The target was the Leptospira polyketide cyclase/dehydrase and lipid transport protein.

Target sequence: MSKTKNTKHISVTIPVAQKVAYEYLSEPKYFPEWASGLCKSISPLGNGEWSIDSPMGQLTAKFTDTNPYGILDHYVIFSPENISYNPLRIIENGEGSELIFTLFQTEGMTPEKFEEDSDWIKKDLEELKGILINKFAH

Starting minibinder sequence: SEYEGLSDEELRAKIREALAYIKENGESGGSFFENAFEILKKIKDEEERKRILRHFLEYLMEYIERKKRRQ

Co-folded model of the target and the binder:
């Protein structure tokens, strides 16, 4: 029987062309600009890994390589035993784009916490939308 | 540091105040901040816990200031 988790897909529609948005979002050097709650600065460690200055101190982030599919998945490593997977995708929506985050209800997470996290992520995506509009829309 | 001499209780109180502000003003990042705070409170070594709580509080206060300037 499946050990799948409850899932929410949280999305926003952005009036910025998908390729333009992807180019910005896929560059690790810009991560602190749009993920500022997680990271205020970033520096390369080599081998596709990056040191981030997070609210918890120094953490390691690993990003998906540049790709033509709009994949922005990334990992934040809190410890060898605690790695956060952050599935993030940006697809075409007409002349604009649709940015989609997938949230999983992890073990021990109450339904109330799961809903609260979903609401926070929507706020994160709305802020990111505002950043993209400000940078790239007319 | 402005927070150098604060006790564990004082640091936690100021952190709760900052988190409440972020939540009340609908700012981004709240899920990560709340989860991080729960992890940090469980650090066993008091000196290490206080050092990291100071860092966390400083991060939150800078974050709040940056968001205020955006407006």
């Amino acid at each position: 029987m499946s050990k799948t988790k409850n899932t929410k897909h949280i999305s926003v529609t952005i009036p910025v062309a998908q390729k333009v948005a992807y180019e910005y979002l896929s560059e690790p050097k810009y991560f602190p600009e749009w993920a500022s709650g997680l990271c205020k600065s970033i520096s390369p460690l080599g081998n596709g890994e990056w040191s981030i200055d997070s609210p918890m101190g120094q953490l390691t982030a690993k990003f998906t390589d540049t790709n033509p599919y709009g994949i922005l998945d990334h990992y934040v490593i809190f410890s060898p035993e605690n790695i956060s997977y952050n599935p993030l995708r940006i697809i075409e929506n007409g002349e604009g784009s649709e940015l989609i985050f997938t949230l999983f209800q992890t073990e021990g997470m109450t339904p109330e916490k799961f809903e609260e996290d979903s609401d926070w992520i929507k706020k994160d995506l709305e802020e990111l939308k505002g950043i993209l509009i400000n940078k790239f829309a007319h | 540091s402005e927070y150098e001499g604060l006790s564990d209780e004082e640091l936690r109180a100021k952190i709760r105040e900052a988190l409440a502000y972020i939540k009340e003003n609908g700012e981004s990042g709240g899920s990560f901040f709340e989860n991080a705070f729960e992890i940090l409170k469980k650090i066993k070594d008091e000196e290490e816990r206080k050092r990291i709580l100071r860092h966390f509080l400083e991060y939150l206060m800078e974050y709040i200031e940056r968001k205020k300037r955006r407006q």

All structures and binding effects described here were inferred by computation, and none was observed experimentally.

## Design 1: p.Ile22Met

Ile22, in the binder's first helix, only grazed target Trp120. The substitution p.Ile22Met was flagged as probably indistinguishable from the starting sequence in predicted binding. Methionine made the same marginal contact, so its longer, more flexible side chain apparently found nothing extra to hold. The starting binder remained the parent sequence, the one on which the next design was built.

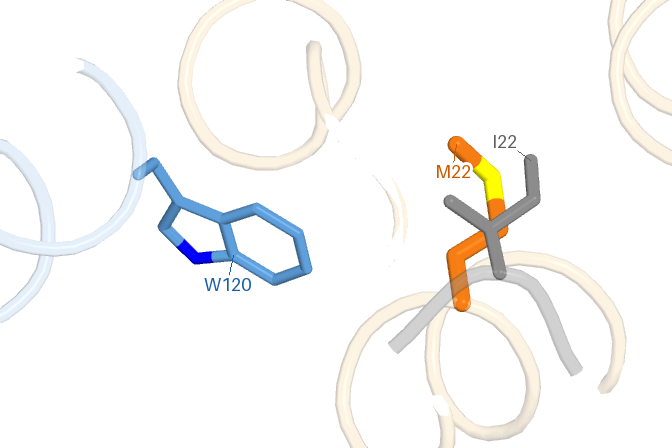
The p.Ile22Met substitution beside target Trp120, with the old side chain in gray, the new one in orange and the target in blue. Here and below, any dashes link polar atoms that lie close in one sampled model; the text counts only contacts that most of the models share.

## Design 2: p.His55Tyr

His55, in the binder's third helix, hydrogen-bonded to the backbone of target Ser54 and rested against Pro55 and Gly57. Given p.His55Tyr, the binder was predicted to bind much as before. Tyrosine added a hydrogen bond to target Asp53 but gave up Gly57, plausibly an even trade. The substitution was not kept.

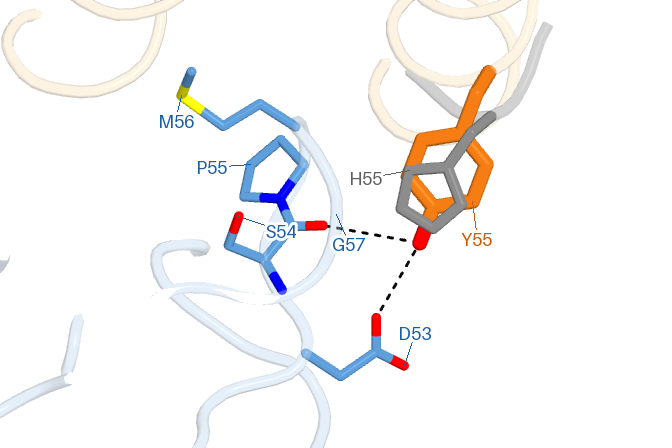
The p.His55Tyr substitution with target residues Asp53 through Gly57.

## Design 3: p.Lys23Arg and p.His55Trp

This design paired p.Lys23Arg with p.His55Trp. Binder Lys23, in the first helix, formed a salt bridge with target Glu116 and lay against Trp120, while binder His55 met target Ser54, Pro55 and Gly57. With both substitutions, predicted affinity stayed about where it was, and neither was retained.

Arginine preserved the salt bridge but lost Trp120. Tryptophan kept Ser54 and Gly57 while exchanging Pro55 for target Asp53. The larger side chains seemed to offer no net gain.

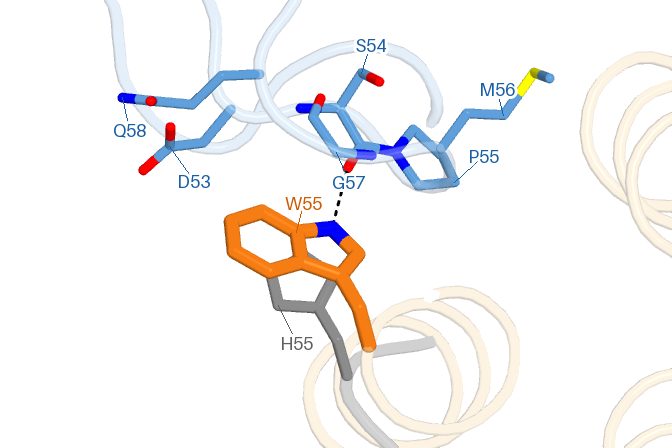
The p.His55Trp substitution with target residues Asp53 through Gln58.

## Design 4: p.Lys67Ile

Lys67, late in the binder's third helix, formed a salt bridge with target Glu127. The prediction marked p.Lys67Ile as probably looser than the parent sequence, which was kept. Isoleucine found no stable contact, and binder Phe32 and Tyr59 also lost some of theirs. A hydrophobic side chain cannot replace a charge pair, and this pair may have helped seat the helix.

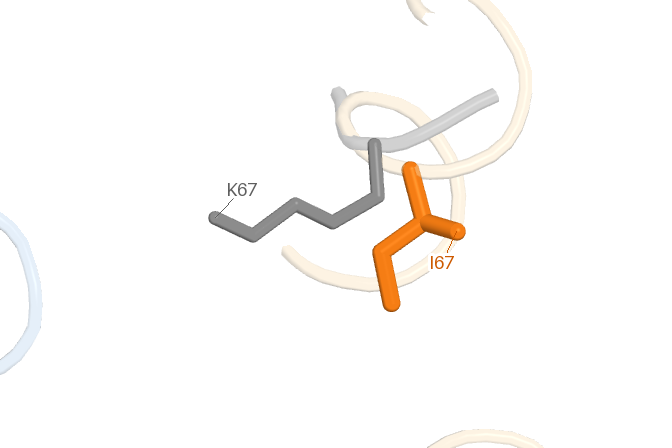
The p.Lys67Ile substitution, with the old binder overlaid on the new pose and no target residue near enough to draw.

## Design 5: p.Ala36Ile

Ala36, in the binder's second helix, sat against target Met56. A binder carrying p.Ala36Ile was expected to bind worse, and the substitution was dropped. Isoleucine still touched Met56, but binder Leu40 no longer did, and binder Ser31 switched its hydrogen bond from target Asp117 to Asp124. The branched side chain probably crowded a spot suited to a methyl group.

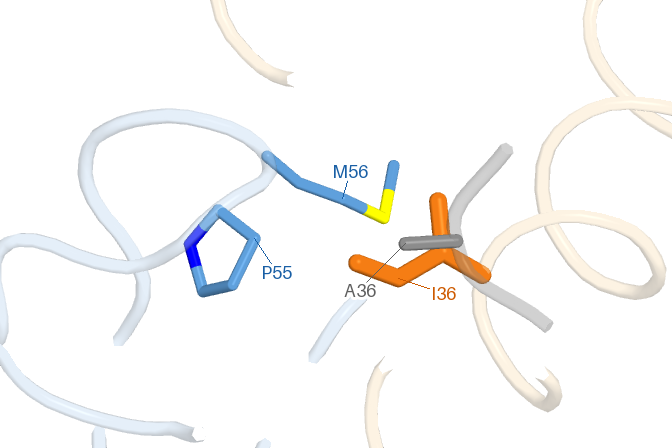
The p.Ala36Ile substitution beside target Pro55 and Met56.

## Design 6: p.Lys23Leu

Binder Lys23 offered its charge to target Glu116 and packed against Trp120. With p.Lys23Leu, computed affinity was essentially unchanged, and the parent sequence stood. Leucine retained the Trp120 contact without the salt bridge, while binder Tyr59 lost touch with target Gly37. Together with the arginine design, this suggested that neither contact of Lys23 was individually essential.

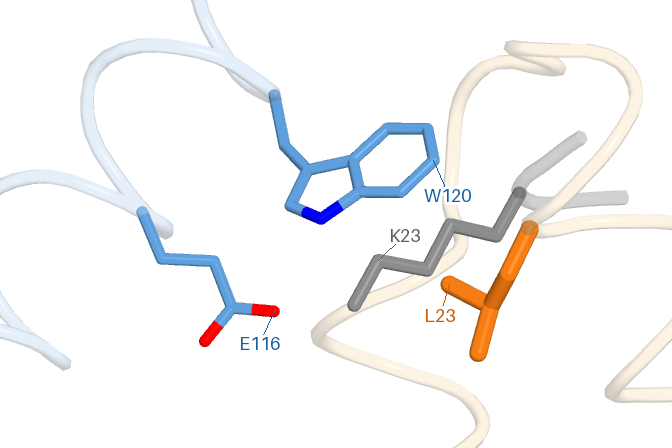
The p.Lys23Leu substitution beside target Glu116 and Trp120.

## Design 7: p.Tyr59His

Tyr59, in the binder's third helix, hydrogen-bonded to the backbones of target Ser36, Cys39 and Lys40, and lay against Gly37, Lys40, Ser54 and Pro55. Modelling flagged p.Tyr59His as probably looser than the parent sequence, so it was set aside. The complex could not be placed reliably, leaving the new contacts unknown. A smaller, more polar ring may have filled this broad site less well.

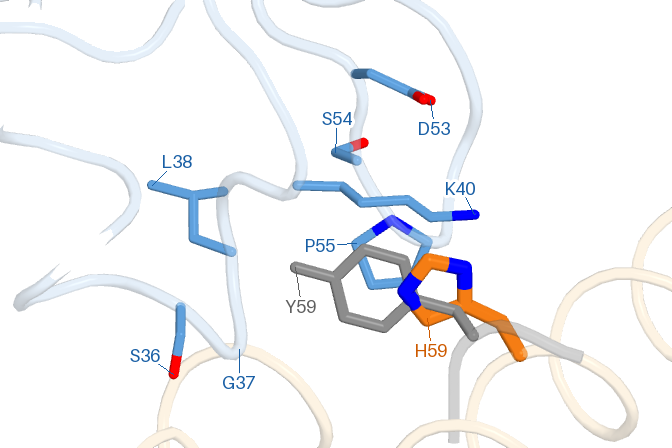
The p.Tyr59His substitution among target Ser36, Gly37, Leu38, Lys40 and Asp53 through Pro55.

## Design 8: p.Phe32Lys

Phe32, in the binder's second helix, touched the nonpolar target residues Leu38, Pro55 and Phe78. Given p.Phe32Lys, the binder was expected to bind about equally well. Lysine kept only Leu38 of these but reached target Asp124 for a salt bridge, and binder Phe33 also picked up Leu38. Those gains may have offset the missing ring. The parent sequence was unchanged.

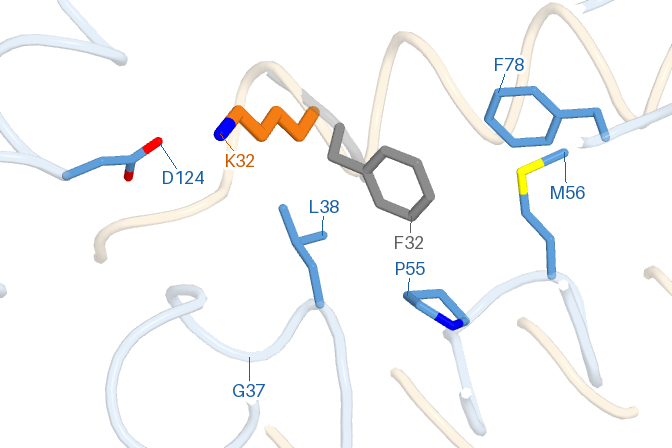
The p.Phe32Lys substitution with target Gly37, Leu38, Pro55, Met56, Phe78 and Asp124.

## Design 9: p.Leu40Tyr

Leu40, in the binder's second helix, leaned on target Met56. With p.Leu40Tyr, predicted affinity fell sharply, and the design was discarded. No dependable pose emerged, so contacts could not explain the loss. One possibility was that a rigid aromatic ring did not fit where leucine had.

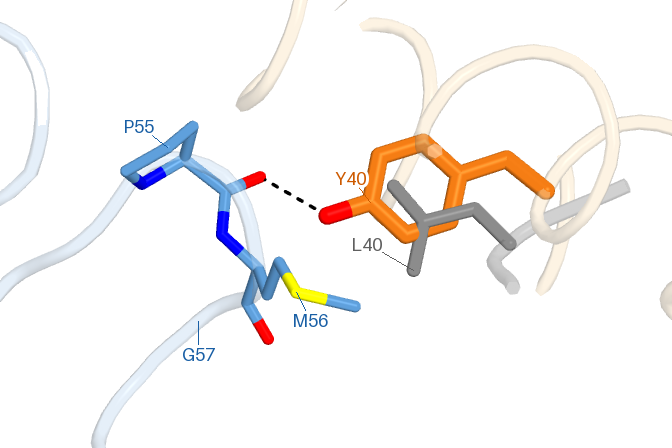
The p.Leu40Tyr substitution beside target Pro55, Met56 and Gly57.

## Design 10: p.Tyr59Trp

Binder Tyr59 spanned two stretches of the target, Ser36 to Lys40 and Ser54 to Pro55. The substitution p.Tyr59Trp was flagged as probably far tighter than the parent sequence in predicted binding, and it was carried forward.

Tryptophan replaced tyrosine's hydrogen bonds with a bond to the backbone of target Gly37, and it packed against Leu38, Cys39, Lys40, Asp53, Ser54 and Pro55. Among other shifts, binder Ile39 gained target Asn82, while binder Asn35 lost its bond to target Lys113. The broad indole ring probably covered both stretches more fully, consistent with the predicted order of histidine, then tyrosine, then tryptophan.

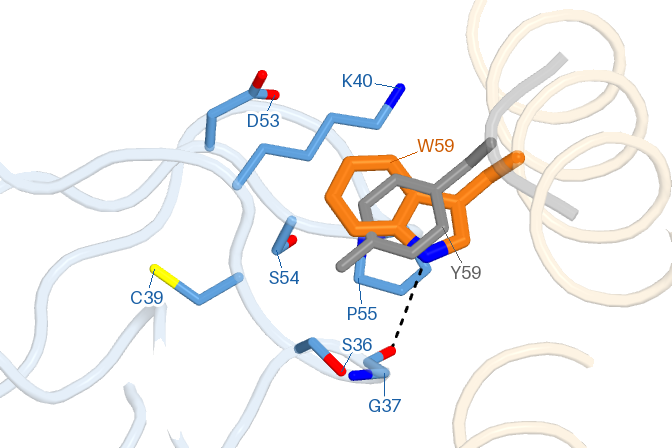
The p.Tyr59Trp substitution among target Ser36, Gly37, Cys39, Lys40 and Asp53 through Pro55.

## Design 11: p.Phe32Tyr and p.Leu40Lys

In the new parent sequence, binder Phe32 touched target Leu38, Pro55 and Met56, and binder Leu40 touched target Met56 and Phe78. Given both p.Phe32Tyr and p.Leu40Lys, the binder was predicted to bind far worse, and neither was kept. The pose was too uncertain to assign contacts. Placing a charge against nonpolar Met56 and Phe78 was a plausible cause, although the two substitutions could not be separated.

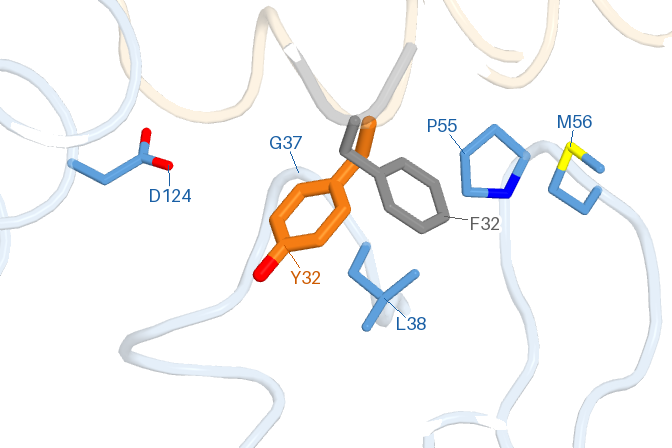
The p.Phe32Tyr substitution with target Gly37, Leu38, Pro55, Met56 and Asp124.

## Design 12: p.Ile43Tyr and p.His55Tyr

Ile43, in a binder loop, just brushed target Phe78, while binder His55 bonded to the backbone of target Ser54 and touched Pro55. With p.Ile43Tyr and p.His55Tyr together, modelled affinity fell, so the parent sequence stayed.

Tyr43 made no lasting contact, Tyr55 added target Asp53 and Gly57, and binder Ile39 lost target Asn82. The earlier neutral result for p.His55Tyr cast suspicion on p.Ile43Tyr, but it came from a different parent sequence and did not settle the cause.

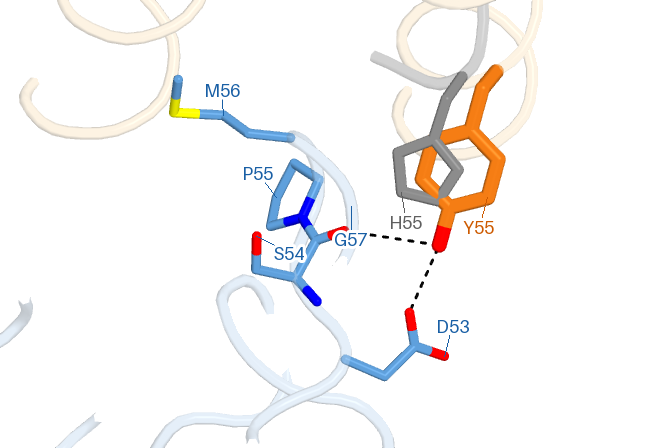
The p.His55Tyr substitution of the paired design, with target Asp53 through Gly57.

## Design 13: p.Gly30Tyr

Gly30, at the start of the binder's second helix, scarcely reached target Trp120. The prediction marked p.Gly30Tyr as probably tighter than the parent sequence, and it was kept alongside p.Tyr59Trp. Tyrosine settled against Trp120, and binder Asn35 regained its hydrogen bond to target Lys113. The new ring probably covered aromatic surface that glycine, lacking a side chain, had left exposed.

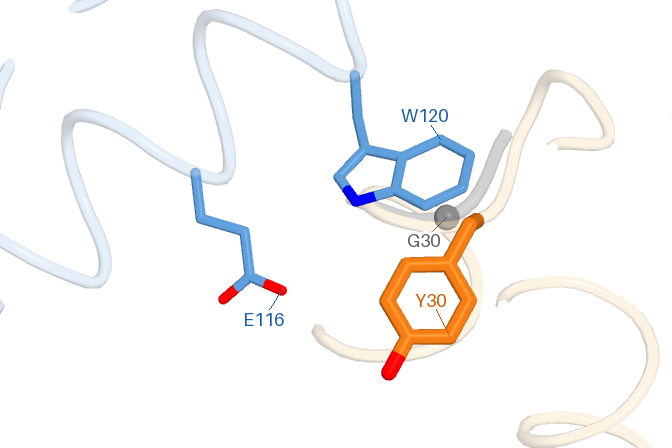
The p.Gly30Tyr substitution beside target Glu116 and Trp120.

## Design 14: p.Phe56Ile

Phe56, in the binder's third helix, rested on target Pro55. A binder given p.Phe56Ile was expected to bind much worse, and the substitution was rejected. Isoleucine contacted target Met56 instead, while binder Leu40 lost target Phe78 and binder Asn35 lost target Lys113. Aromatic faces pack well against proline rings, and removing this pairing may have shifted the wider interface.

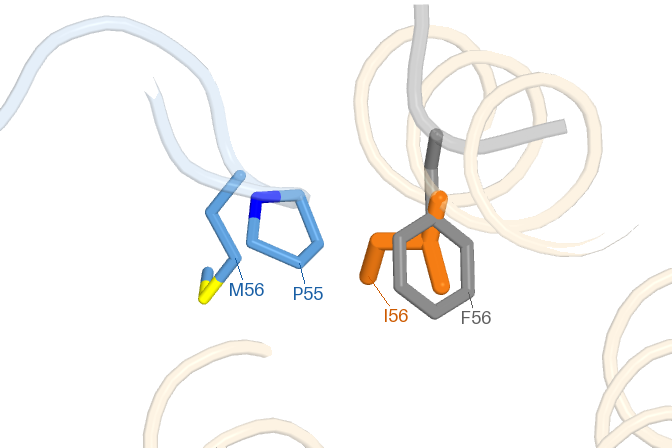
The p.Phe56Ile substitution beside target Pro55 and Met56.

## Design 15: p.Leu40Tyr

The substitution p.Leu40Tyr recurred, now in a binder containing Trp59 and Tyr30, where Leu40 touched target Met56 and Phe78. With it, predicted affinity dropped steeply, and leucine was retained. Tyrosine touched target Pro55 and Met56 and hydrogen-bonded to their backbones, but lost Phe78. The added bonds apparently could not make up for a poorer nonpolar fit.

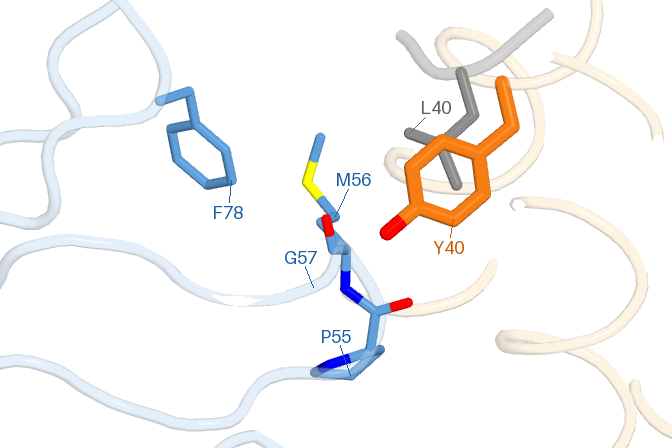
The p.Leu40Tyr substitution with target Pro55, Met56, Gly57 and Phe78.

## Design 16: p.Gly29Trp and p.Ile52Lys

Gly29, in a binder loop, hydrogen-bonded through its backbone to target Asp124, and Ile52, in the binder's third helix, lightly touched target Met56. Modelling flagged p.Gly29Trp with p.Ile52Lys as probably tighter than the parent sequence, and both were adopted.

Trp29 preserved the backbone bond, lay against target Ala35, Gly37, Leu38 and Asp124, and hydrogen-bonded to Glu127. Lys52 bonded to the backbone of target Met56. These gains seemingly outweighed the packing lost between binder Ser28 and target Asp124 and between binder Phe32 and target Pro55. Neither substitution was tested alone, so the credit belonged to the pair.

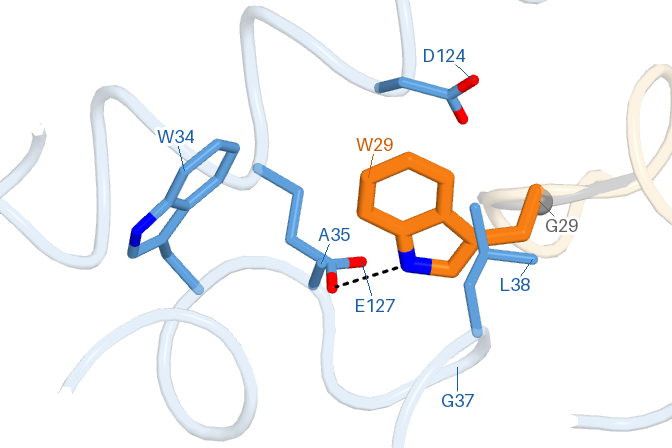
The p.Gly29Trp substitution among target Trp34, Ala35, Gly37, Leu38, Asp124 and Glu127.

## Design 17: p.Leu40Phe

Binder Leu40 still lay against target Met56 and Phe78. Given p.Leu40Phe, the binder was predicted to bind far worse, and the parent sequence was kept. Phenylalanine held Met56 but lost Phe78, as did binder Ile39, and binder Trp29 lost its bond to target Glu127. Because phenylalanine lacks tyrosine's hydroxyl, the size and shape of the ring were the likelier problem for both.

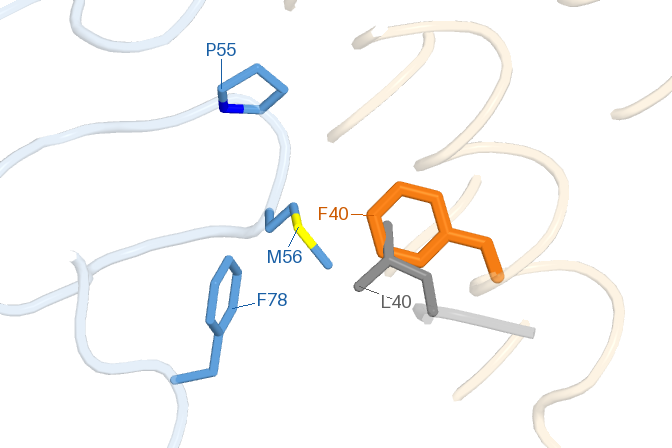
The p.Leu40Phe substitution beside target Pro55, Met56 and Phe78.

## What the predictions favored

Design 16 was the best overall, with predicted binding far better than that of the starting binder. It carried p.Gly29Trp, p.Gly30Tyr, p.Ile52Lys and p.Tyr59Trp.

Final sequence: SEYEGLSDEELRAKIREALAYIKENGESWYSFFENAFEILKKIKDEEERKRKLRHFLEWLMEYIERKKRRQ

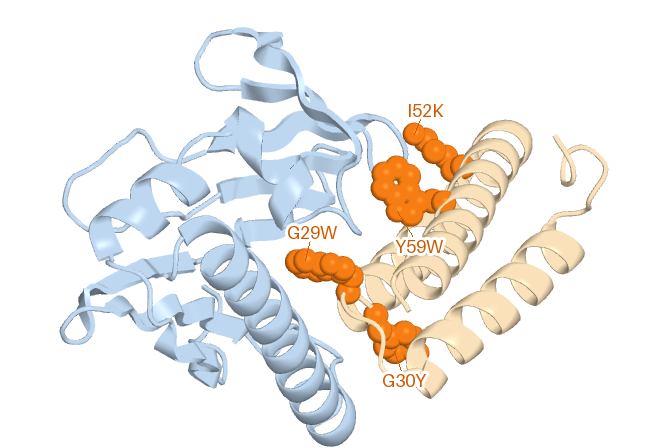
The whole final complex, with the target in pale blue, the binder in pale orange and the side chains that differ from the start as orange spheres.

The predictions favored aromatic side chains at particular binder positions. The clearest was Trp59, spanning the target stretches around Gly37 and Pro55, joined by Phe56 on target Pro55 and Tyr30 on target Trp120. Binder Trp29 and Lys52 were favored as a pair, the first reaching the target loop at Ala35 to Leu38 and the second the backbone of target Met56. A positive charge at binder position 67, opposite target Glu127, was also preferred.

Beside target Met56 and Phe78, the predictions favored compact aliphatic residues on the binder: alanine at position 36 and leucine at position 40. Binder positions 22, 23, 32 and 55 tolerated some substitutions without benefit. The changes to avoid were an aromatic ring or possibly a charge at position 40, branched bulk at 36, loss of the ring at 56, a smaller ring at 59 and removal of the salt bridge at 67.